The target is a cupin domain-containing protein from Sciscionella: MAERQGSIITEIGSWPLDGLPGKEIRLLTVEYPAGVHTPPHRHPGWQLIYVLEGRVTSRMEGEPVQRYEAGQHWFEPREHLHLDAGNDTAERAKILVAYVTEPGQPILVPEV

The starting nanobody, numbered sequentially along its chain, is: QVQLVESGGGVVQTGDSLMLSCTVSGHVSKAYSMGWFRQTPRKQREFVAAINDALGITIYGNSVKGRFTVSRDNAKNMVYLRMNSLKPEDTAVYFCAVGKGLSFSSSPLDQILYWGQGTQVTVSS

Predicted structure:
């Protein structure tokens, strides 16, 4: 059968942060097919996001909905509840994520 | 207790396809991720692919993106890894794994709850 319709993450690499014991940086891409959104979740680490293709929607708890187009970036602090992350357009979207956390921590934890 | 048993490994040629299966006995929460790691001699285990149904996400290591597909059959309690366009570099022991959230990375993780015993894949040139 066909591939899943959800978002697709590619882990490009991870490295210990030189000079910052107990921290690592992971480089990821996230592809959002048209209309795909990630359910509420948290990130133990912080992240910087750069939009590679299309437009993505992001809503953090306590903040209004934000939209970012290719060439734009934003920062997400640790442990903040991410209420919505996705693509409400008819085109594919893709982001680049630099994620910093302690080794062994997950990149996403579902809010259940 | 959860047990994971891999199958489908073997010897194939460069360019071939192969599908690995992981039979899961016991209950695994939909909030957990299920996926695959691989290990060659003299190297640490490398993350290959994982799926998390609660998040609606699949995740792949860079070296396998576009060639490998992870999937899950909840009715059969199975996890699959379809491997296309195999290369000699894909030669490894492949392990099924279960972990919390999307914790699968290239580093050893204390978020992995269960490991299978592994199945050998050998890709001849």
């Amino acid at each position: 059968m066909a591939e899943r319709q959800g978002s697709i993450i590619t882990e490009i690499g991870s490295w210990p942060l030189d000079g910052l014991p107990g921290k690592e940086i992971r480089l990821l891409t996230v592809e959002y097919p048209a209309g795909v959104h990630t359910p509420p979740h948290r990130h133990p680490g912080w992240q910087l996001i750069y939009v590679l293709e299309g437009r993505v929607t992001s809503r953090m708890e306590g903040e209004p909905v934000q939209r970012y187009e290719a060439g734009q970036h934003w920062f997400e602090p640790r442990e903040h509840l991410h209420l919505d992350a996705g693509n409400d357009t008819a085109e594919r979207a893709k982001i680049l994520v630099a994620y910093v956390t302690e080794p062994g921590q997950p990149i996403l934890v579902p809010e259940v | 207790q959860v047990q994971l048993v891999e199958s489908g490994g073997g010897v194939v040629q460069t360019g071939d396809s192969l599908m690995l299966s992981c039979t899961v006995s016991g209950h695994v929460s939909k909030a957990y991720s299920m996926g695959w790691f691989r290990q060659t001699p003299r190297k640490q285990r490398e993350f290959v692919a994982a799926i998390n149904d609660a998040l609606g996400i699949t995740i792949y290591g860079n070296s396998v993106k576009g060639r490998f597909t992870v999937s899950r059959d909840n009715a059969k309690n199975m996890v699959y890894l379809r491997m296309n366009s195999l290369k000699p570099e894909d030669t490894a022991v492949y392990f099924c794994a279960v972990g919390k959230g999307l914790s699968f990375s290239s580093s050893p993780l204390d978020q992995i709850l269960y490991w299978g015993q592994g199945t050998q894949v050998t890709v001849s040139s």

All structures and effects described here are predictions from a structural model, plausible but never verified by measurement.

## Step 1: S105T

Q: In the binder's CDR3 loop, S105 forms a hydrogen bond with target R26. What happens when S105T adds a methyl group?

A: The edit is predicted to be neutral, so the parent sequence, meaning the best design so far, stays as it is. T105 only grazes target E11 and R26. The hydrogen bond goes at no apparent cost, which suggests that little depends on it.

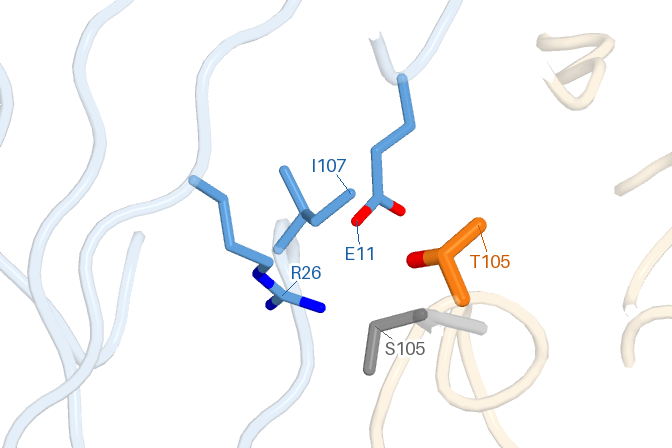
S105T near target E11, R26 and I107, with the old side chain in gray, the new one in orange and target residues in blue. Dashes in these pictures mark polar contacts in a single prediction; the text goes by what most predictions agree on, which may be fewer bonds.

## Step 2: I51E

Q: Binder I51, in CDR2, has no lasting contact with the target. What does a negative charge, I51E, do here?

A: It is predicted to be harmless, and is not carried forward. E51 also stays out of contact, so its charge probably has no target partner to help or hinder it.

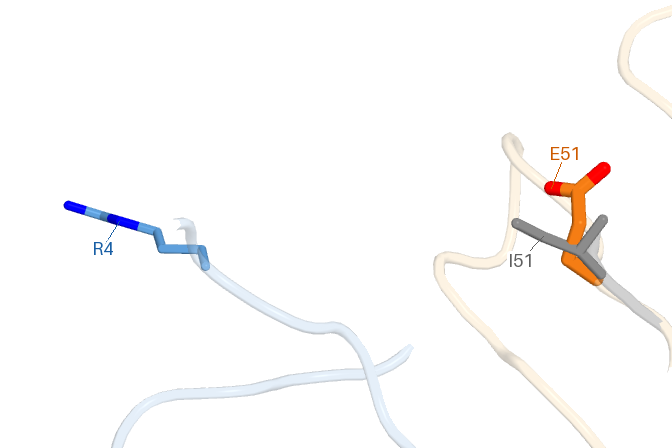
I51E, shown with target R4.

## Step 3: I51V

Q: I51V keeps the same noncontacting binder residue hydrophobic but shortens it by a carbon. Does that matter?

A: No change in affinity is expected, and I51 stays. Valine makes no steady target contact either. With both substitutions tolerated, this side chain seems to contribute little to recognition.

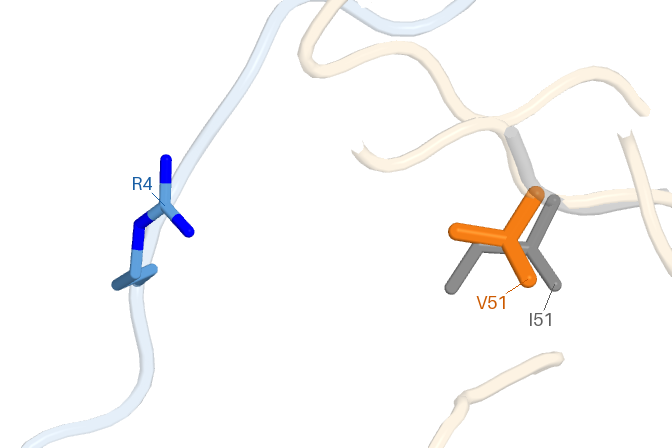
I51V, shown with target R4.

## Step 4: K100Q

Q: K100, in the binder's CDR3, has no steady partner on the target. What follows when K100Q removes its positive charge?

A: The predicted effect is neutral, and the parent sequence keeps K100. Glutamine finds no partner either, so the charge is probably too far from the target to count.

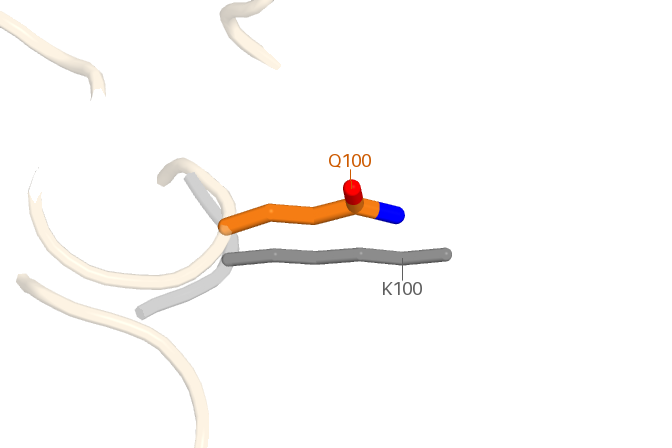
K100Q, with no target residue near enough to draw.

## Step 5: G56D

Q: The backbone of binder G56, in CDR2, hydrogen-bonds to the backbone of target S7. How does G56D, which adds a short acidic side chain, fare?

A: This edit is predicted to be beneficial and enters the parent sequence. D56 keeps the backbone bond and forms a salt bridge with target R4. Elsewhere, binder A54 now rests against target P110, and binder F104 against target I107. The likely gain is a charge pair added without disturbing the backbone pairing.

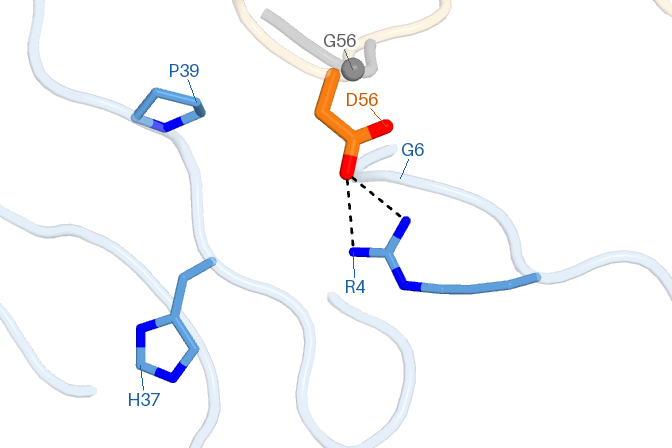
G56D among target R4, G6, H37 and P39.

## Step 6: F104S

Q: Binder F104, in CDR3, lies against target E11, R26, L28 and I107. What if F104S trades its aromatic ring for a small hydroxyl side chain?

A: The trade is expected to enhance affinity, and is carried forward. S104 touches target E11 and hydrogen-bonds to it. Binder I57 also gains contact with target L108, and binder Q111 with target G104. The ring covered charged groups as well as hydrophobic ones, and a small donor probably suits the E11 carboxylate better. A side chain that touches more of the target need not be the better fit.

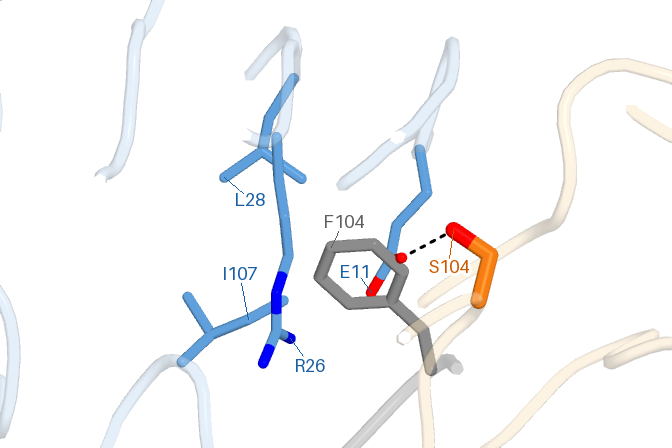
F104S beside target E11, R26, L28 and I107.

## Step 7: S105R

Q: Binder S105 now sits against target R26 and hydrogen-bonds to the backbone of target G104. What is the effect of a long, positive side chain, S105R?

A: It is predicted to be deleterious, so S105 remains. R105 makes a hydrogen bond to target S14 and a salt bridge with target E24, but it also comes close to the positive charge of target R26. That repulsion may outweigh the new bonds. A salt bridge has to be judged together with its neighbors.

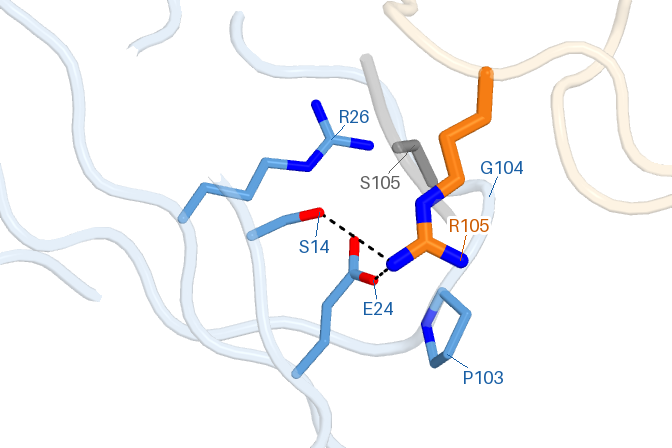
S105R with target S14, E24, R26, P103 and G104.

## Step 8: L55Y

Q: In CDR2, binder L55 nestles against target H41, L108 and P110. What does the larger, aromatic side chain of L55Y do there?

A: The edit is expected to reduce affinity sharply, and the parent sequence keeps leucine. Y55 lies on target P39 and P110, having left H41 and L108. Binder A54 loses target P110 and binder Q111 loses target G104, although binder L102 picks up target L108. The rigid ring probably cannot fit where leucine does, and shifts the surrounding interface.

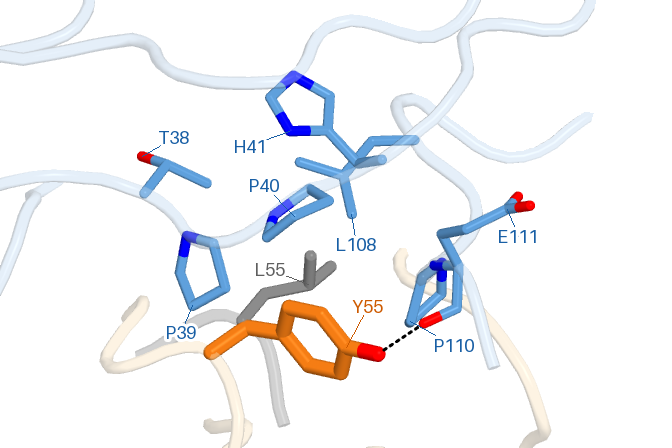
L55Y amid target T38, P39, P40, H41, L108, P110 and E111.

## Step 9: S105L

Q: S105L replaces the binder serine that touches target R26 and bonds to the backbone of target G104. How is a hydrophobic side chain received?

A: The prediction is neutral, leaving the parent sequence unchanged. L105 gives up those contacts and bonds to target E11 through its own backbone. Binder L102 gains target L108 and binder S107 gains target G104, while binder S104 no longer packs against E11. Uncharged threonine and leucine are both tolerated, which points to charge as the likely trouble with arginine.

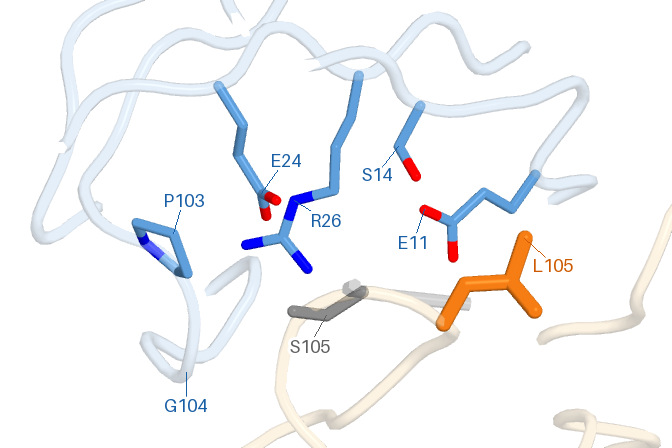
S105L with target E11, S14, E24, R26, P103 and G104.

## Step 10: G101Y

Q: Binder G101, in CDR3, only brushes target P106. What happens when G101Y puts a large ring in this position?

A: It is predicted to be helpful, and Y101 joins the parent sequence. The tyrosine settles against target P106 and V109, probably covering hydrophobic surface that glycine left bare. The advantage holds even though binder A54, L55 and I57 lose their contacts with target P110, H41 and L108, respectively.

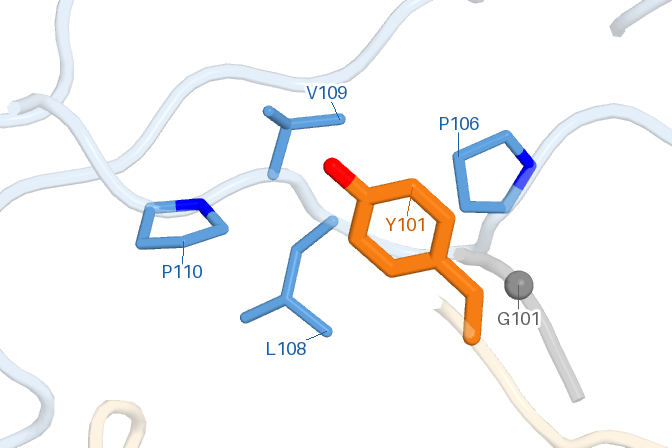
G101Y next to target P106, L108, V109 and P110.

## Step 11: S107G

Q: Binder S107, in CDR3, makes no steady contact with the target. What comes of removing its side chain with S107G?

A: The edit is predicted to be harmful, and serine is retained. G107 has no steady target contact either, so contacts do not explain the result. One possibility is that glycine loosens the loop, making its bound shape harder to hold.

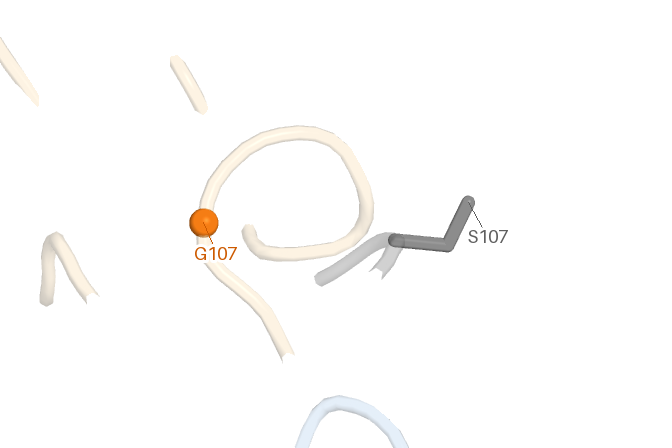
S107G, with the old binder laid onto the new pose and no target residue near enough to draw.

## Step 12: A31T

Q: A31 lies in the binder's CDR1, without a lasting target contact. Does the larger, more polar side chain of A31T change anything?

A: Predicted affinity is about the same, so A31 stays. T31 also remains clear of the target, and its hydroxyl apparently has nothing there to engage.

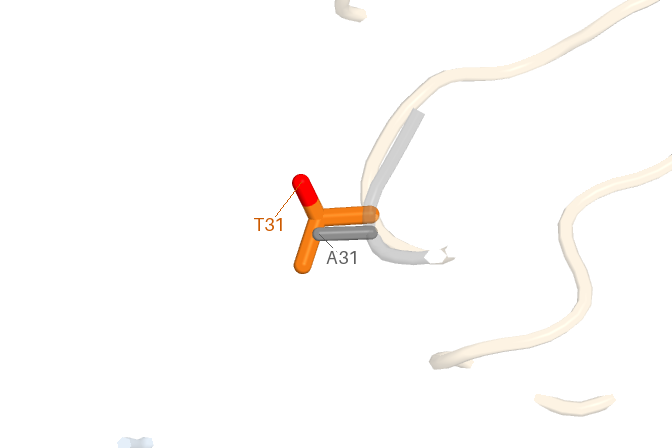
A31T, with no target residue in drawing range.

## Step 13: D56G

Q: Binder D56 has a salt bridge with target R4 and a backbone bond to target S7. What does D56G do, now that CDR3 has changed?

A: Going back to glycine is expected to reduce affinity, and D56 is kept. The backbone bond survives, but the salt bridge is gone. This mirrors step 5 and supports the inference that the charge pair supplies the benefit.

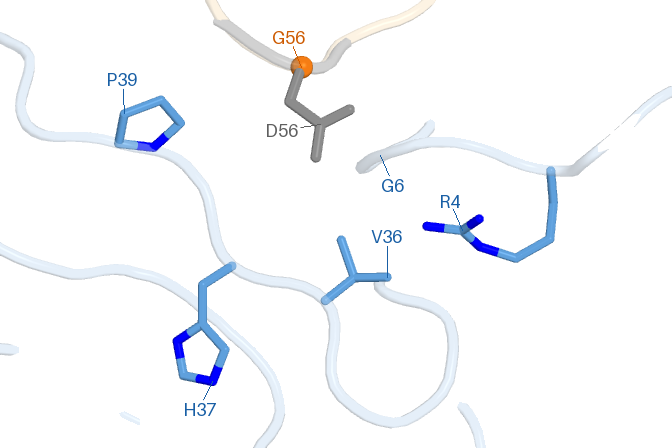
D56G among target R4, G6, V36, H37 and P39.

## Step 14: D110E

Q: Binder D110, in CDR3, has no steady contact with the target. What if D110E lengthens the acid by one carbon?

A: This is predicted to be harmless but brings no advantage, and the parent sequence stands. E110 still finds no target partner, so the extra reach probably has little to act on.

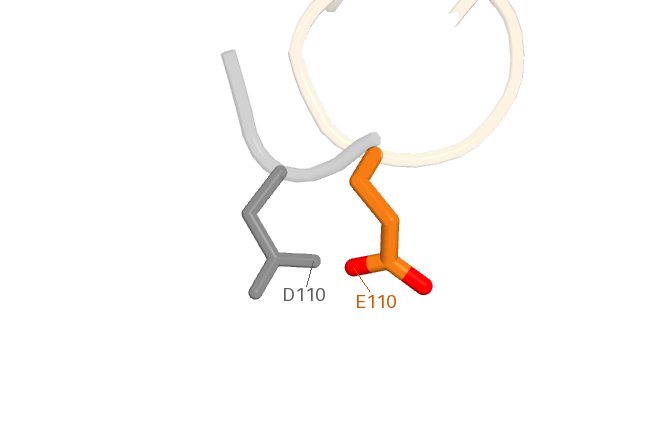
D110E, with no target residue close enough to show.

## Step 15: D56E

Q: D56E applies the same lengthening to the binder aspartate that pairs with target R4 and bonds to the S7 backbone. What is the result?

A: The edit is predicted to be deleterious, and aspartate stays. E56 retains the backbone bond, but rests against target P39 and loses the salt bridge. Negative charge alone seems insufficient: the shorter side chain apparently places the carboxylate where R4 can meet it.

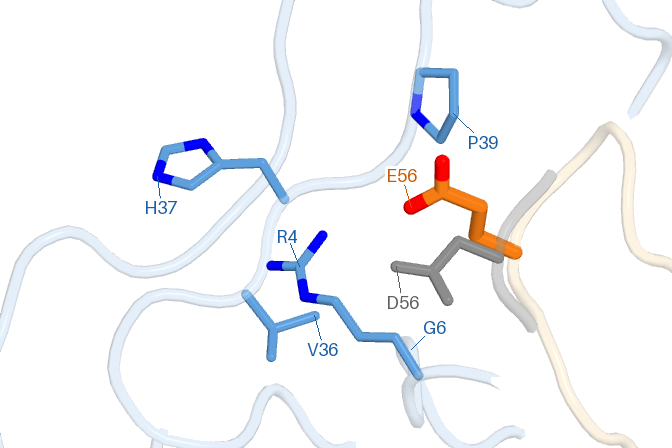
D56E among target R4, G6, V36, H37 and P39.

## Step 16: Y101M

Q: Binder Y101 covers target P106 and V109. How does the flexible, nonaromatic side chain of Y101M compare?

A: The two are predicted to perform about equally, and Y101 is retained. M101 keeps the P106 contact but not V109. Binder I57 also loses target I9, and binder K65 approaches the like-charged target K94. Hydrophobic bulk against P106 seems to matter more than the ring itself.

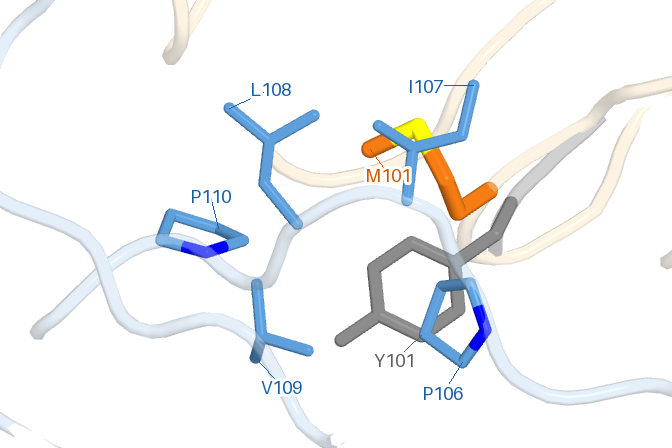
Y101M beside target P106, I107, L108, V109 and P110.

## Step 17: Y101P

Q: Y101P swaps the binder tyrosine on target P106 and V109 for proline, whose ring closes onto the backbone. What follows?

A: The swap is predicted to be strongly deleterious and is not adopted. P101 only skims target P106, L108 and P110, while binder D56 gains contact with target P39. Proline lacks the reach of tyrosine or methionine, and its restricted backbone may also distort CDR3, which would account for so large a loss.

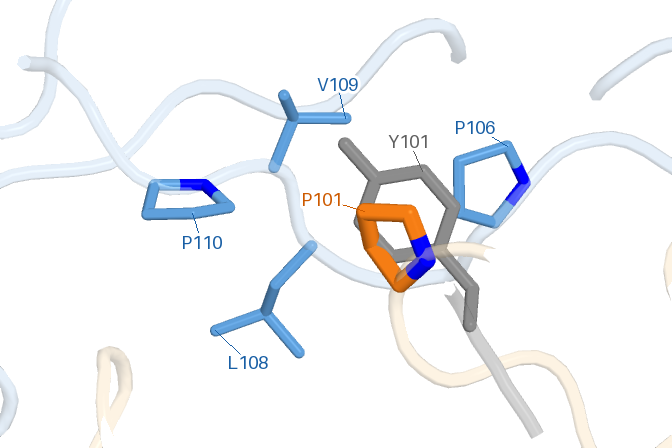
Y101P beside target P106, L108, V109 and P110.

## Step 18: I57S

Q: Binder I57, in CDR2, leans on target I9. What does a small polar replacement, I57S, do?

A: Affinity is expected to fall, so isoleucine remains. S57 makes only glancing contact with target S7 and I9. Binder S104 regains packing against target E11, but that apparently does not make up for the lost hydrophobic contact with I9.

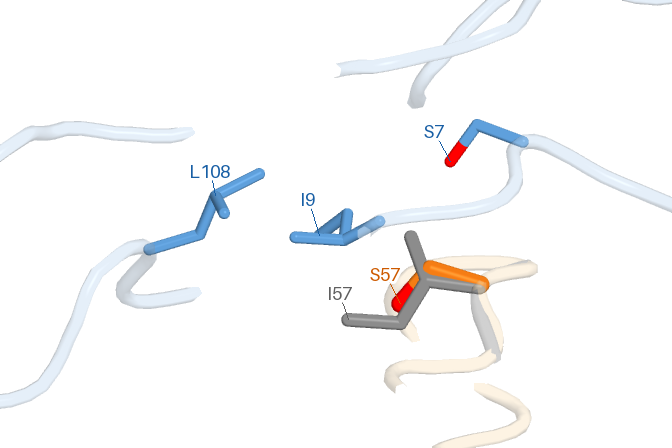
I57S with target S7, I9 and L108.

## Step 19: I57V

Q: I57V shortens the same binder side chain on target I9 while keeping it branched and nonpolar. How does it fare?

A: The effect is predicted to be neutral, and the parent sequence is unchanged. V57 sits against both target S7 and I9. Taken with the serine result, this suggests that the position needs hydrophobic contact, which either isoleucine or valine can supply.

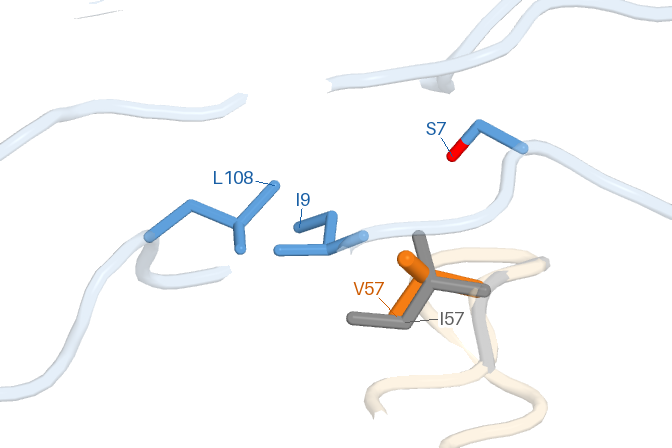
I57V with target S7, I9 and L108.

## The resulting design

The best design carries G56D, F104S and G101Y. It is predicted to be far better than the start, and its modelled interface is a confident one.

Its sequence is: QVQLVESGGGVVQTGDSLMLSCTVSGHVSKAYSMGWFRQTPRKQREFVAAINDALDITIYGNSVKGRFTVSRDNAKNMVYLRMNSLKPEDTAVYFCAVGKYLSSSSSPLDQILYWGQGTQVTVSS

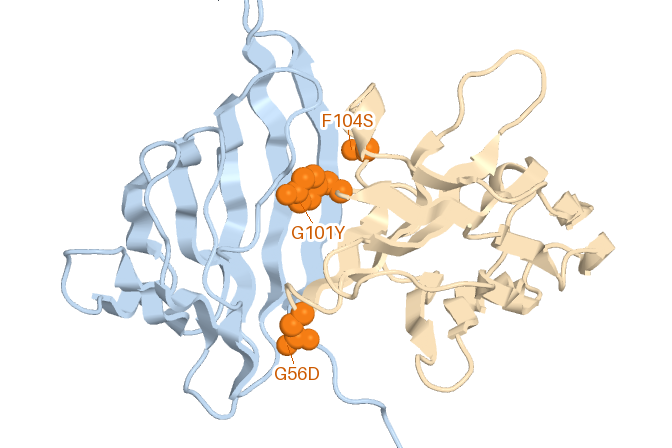
The whole final complex, with the target in pale blue, the binder in pale orange and the side chains that differ from the start as orange spheres.

## What this target wants

The predictions favor a binder that pairs its backbone with the target strand from S7 to E11. Binder D56, T58, Y60 and N62 make these bonds, while the side chains of binder I57, I59, Y60, N62 and K65 pack along target I8 to I12. Of these packing positions only 57 was varied, and it prefers a branched hydrophobic residue.

Around that strand, the predictions favor aspartate at binder position 56 to meet target R4, and leucine at 55 against target L108 and P110. In CDR3, they favor a sizeable hydrophobic side chain at 101, tyrosine or methionine, on target P106, and a small hydrogen-bond donor such as serine at 104 for target E11. Binder position 105, beside target R26, accepts the uncharged residues tried, and the edits at 31, 51, 100 and 110 make little difference.

The binder residues to avoid, according to the predictions, are above all tyrosine at 55 and proline at 101. Also disfavored are glycine or glutamate at 56, serine at 57, phenylalanine at 104, arginine at 105, and glycine at 101 or 107.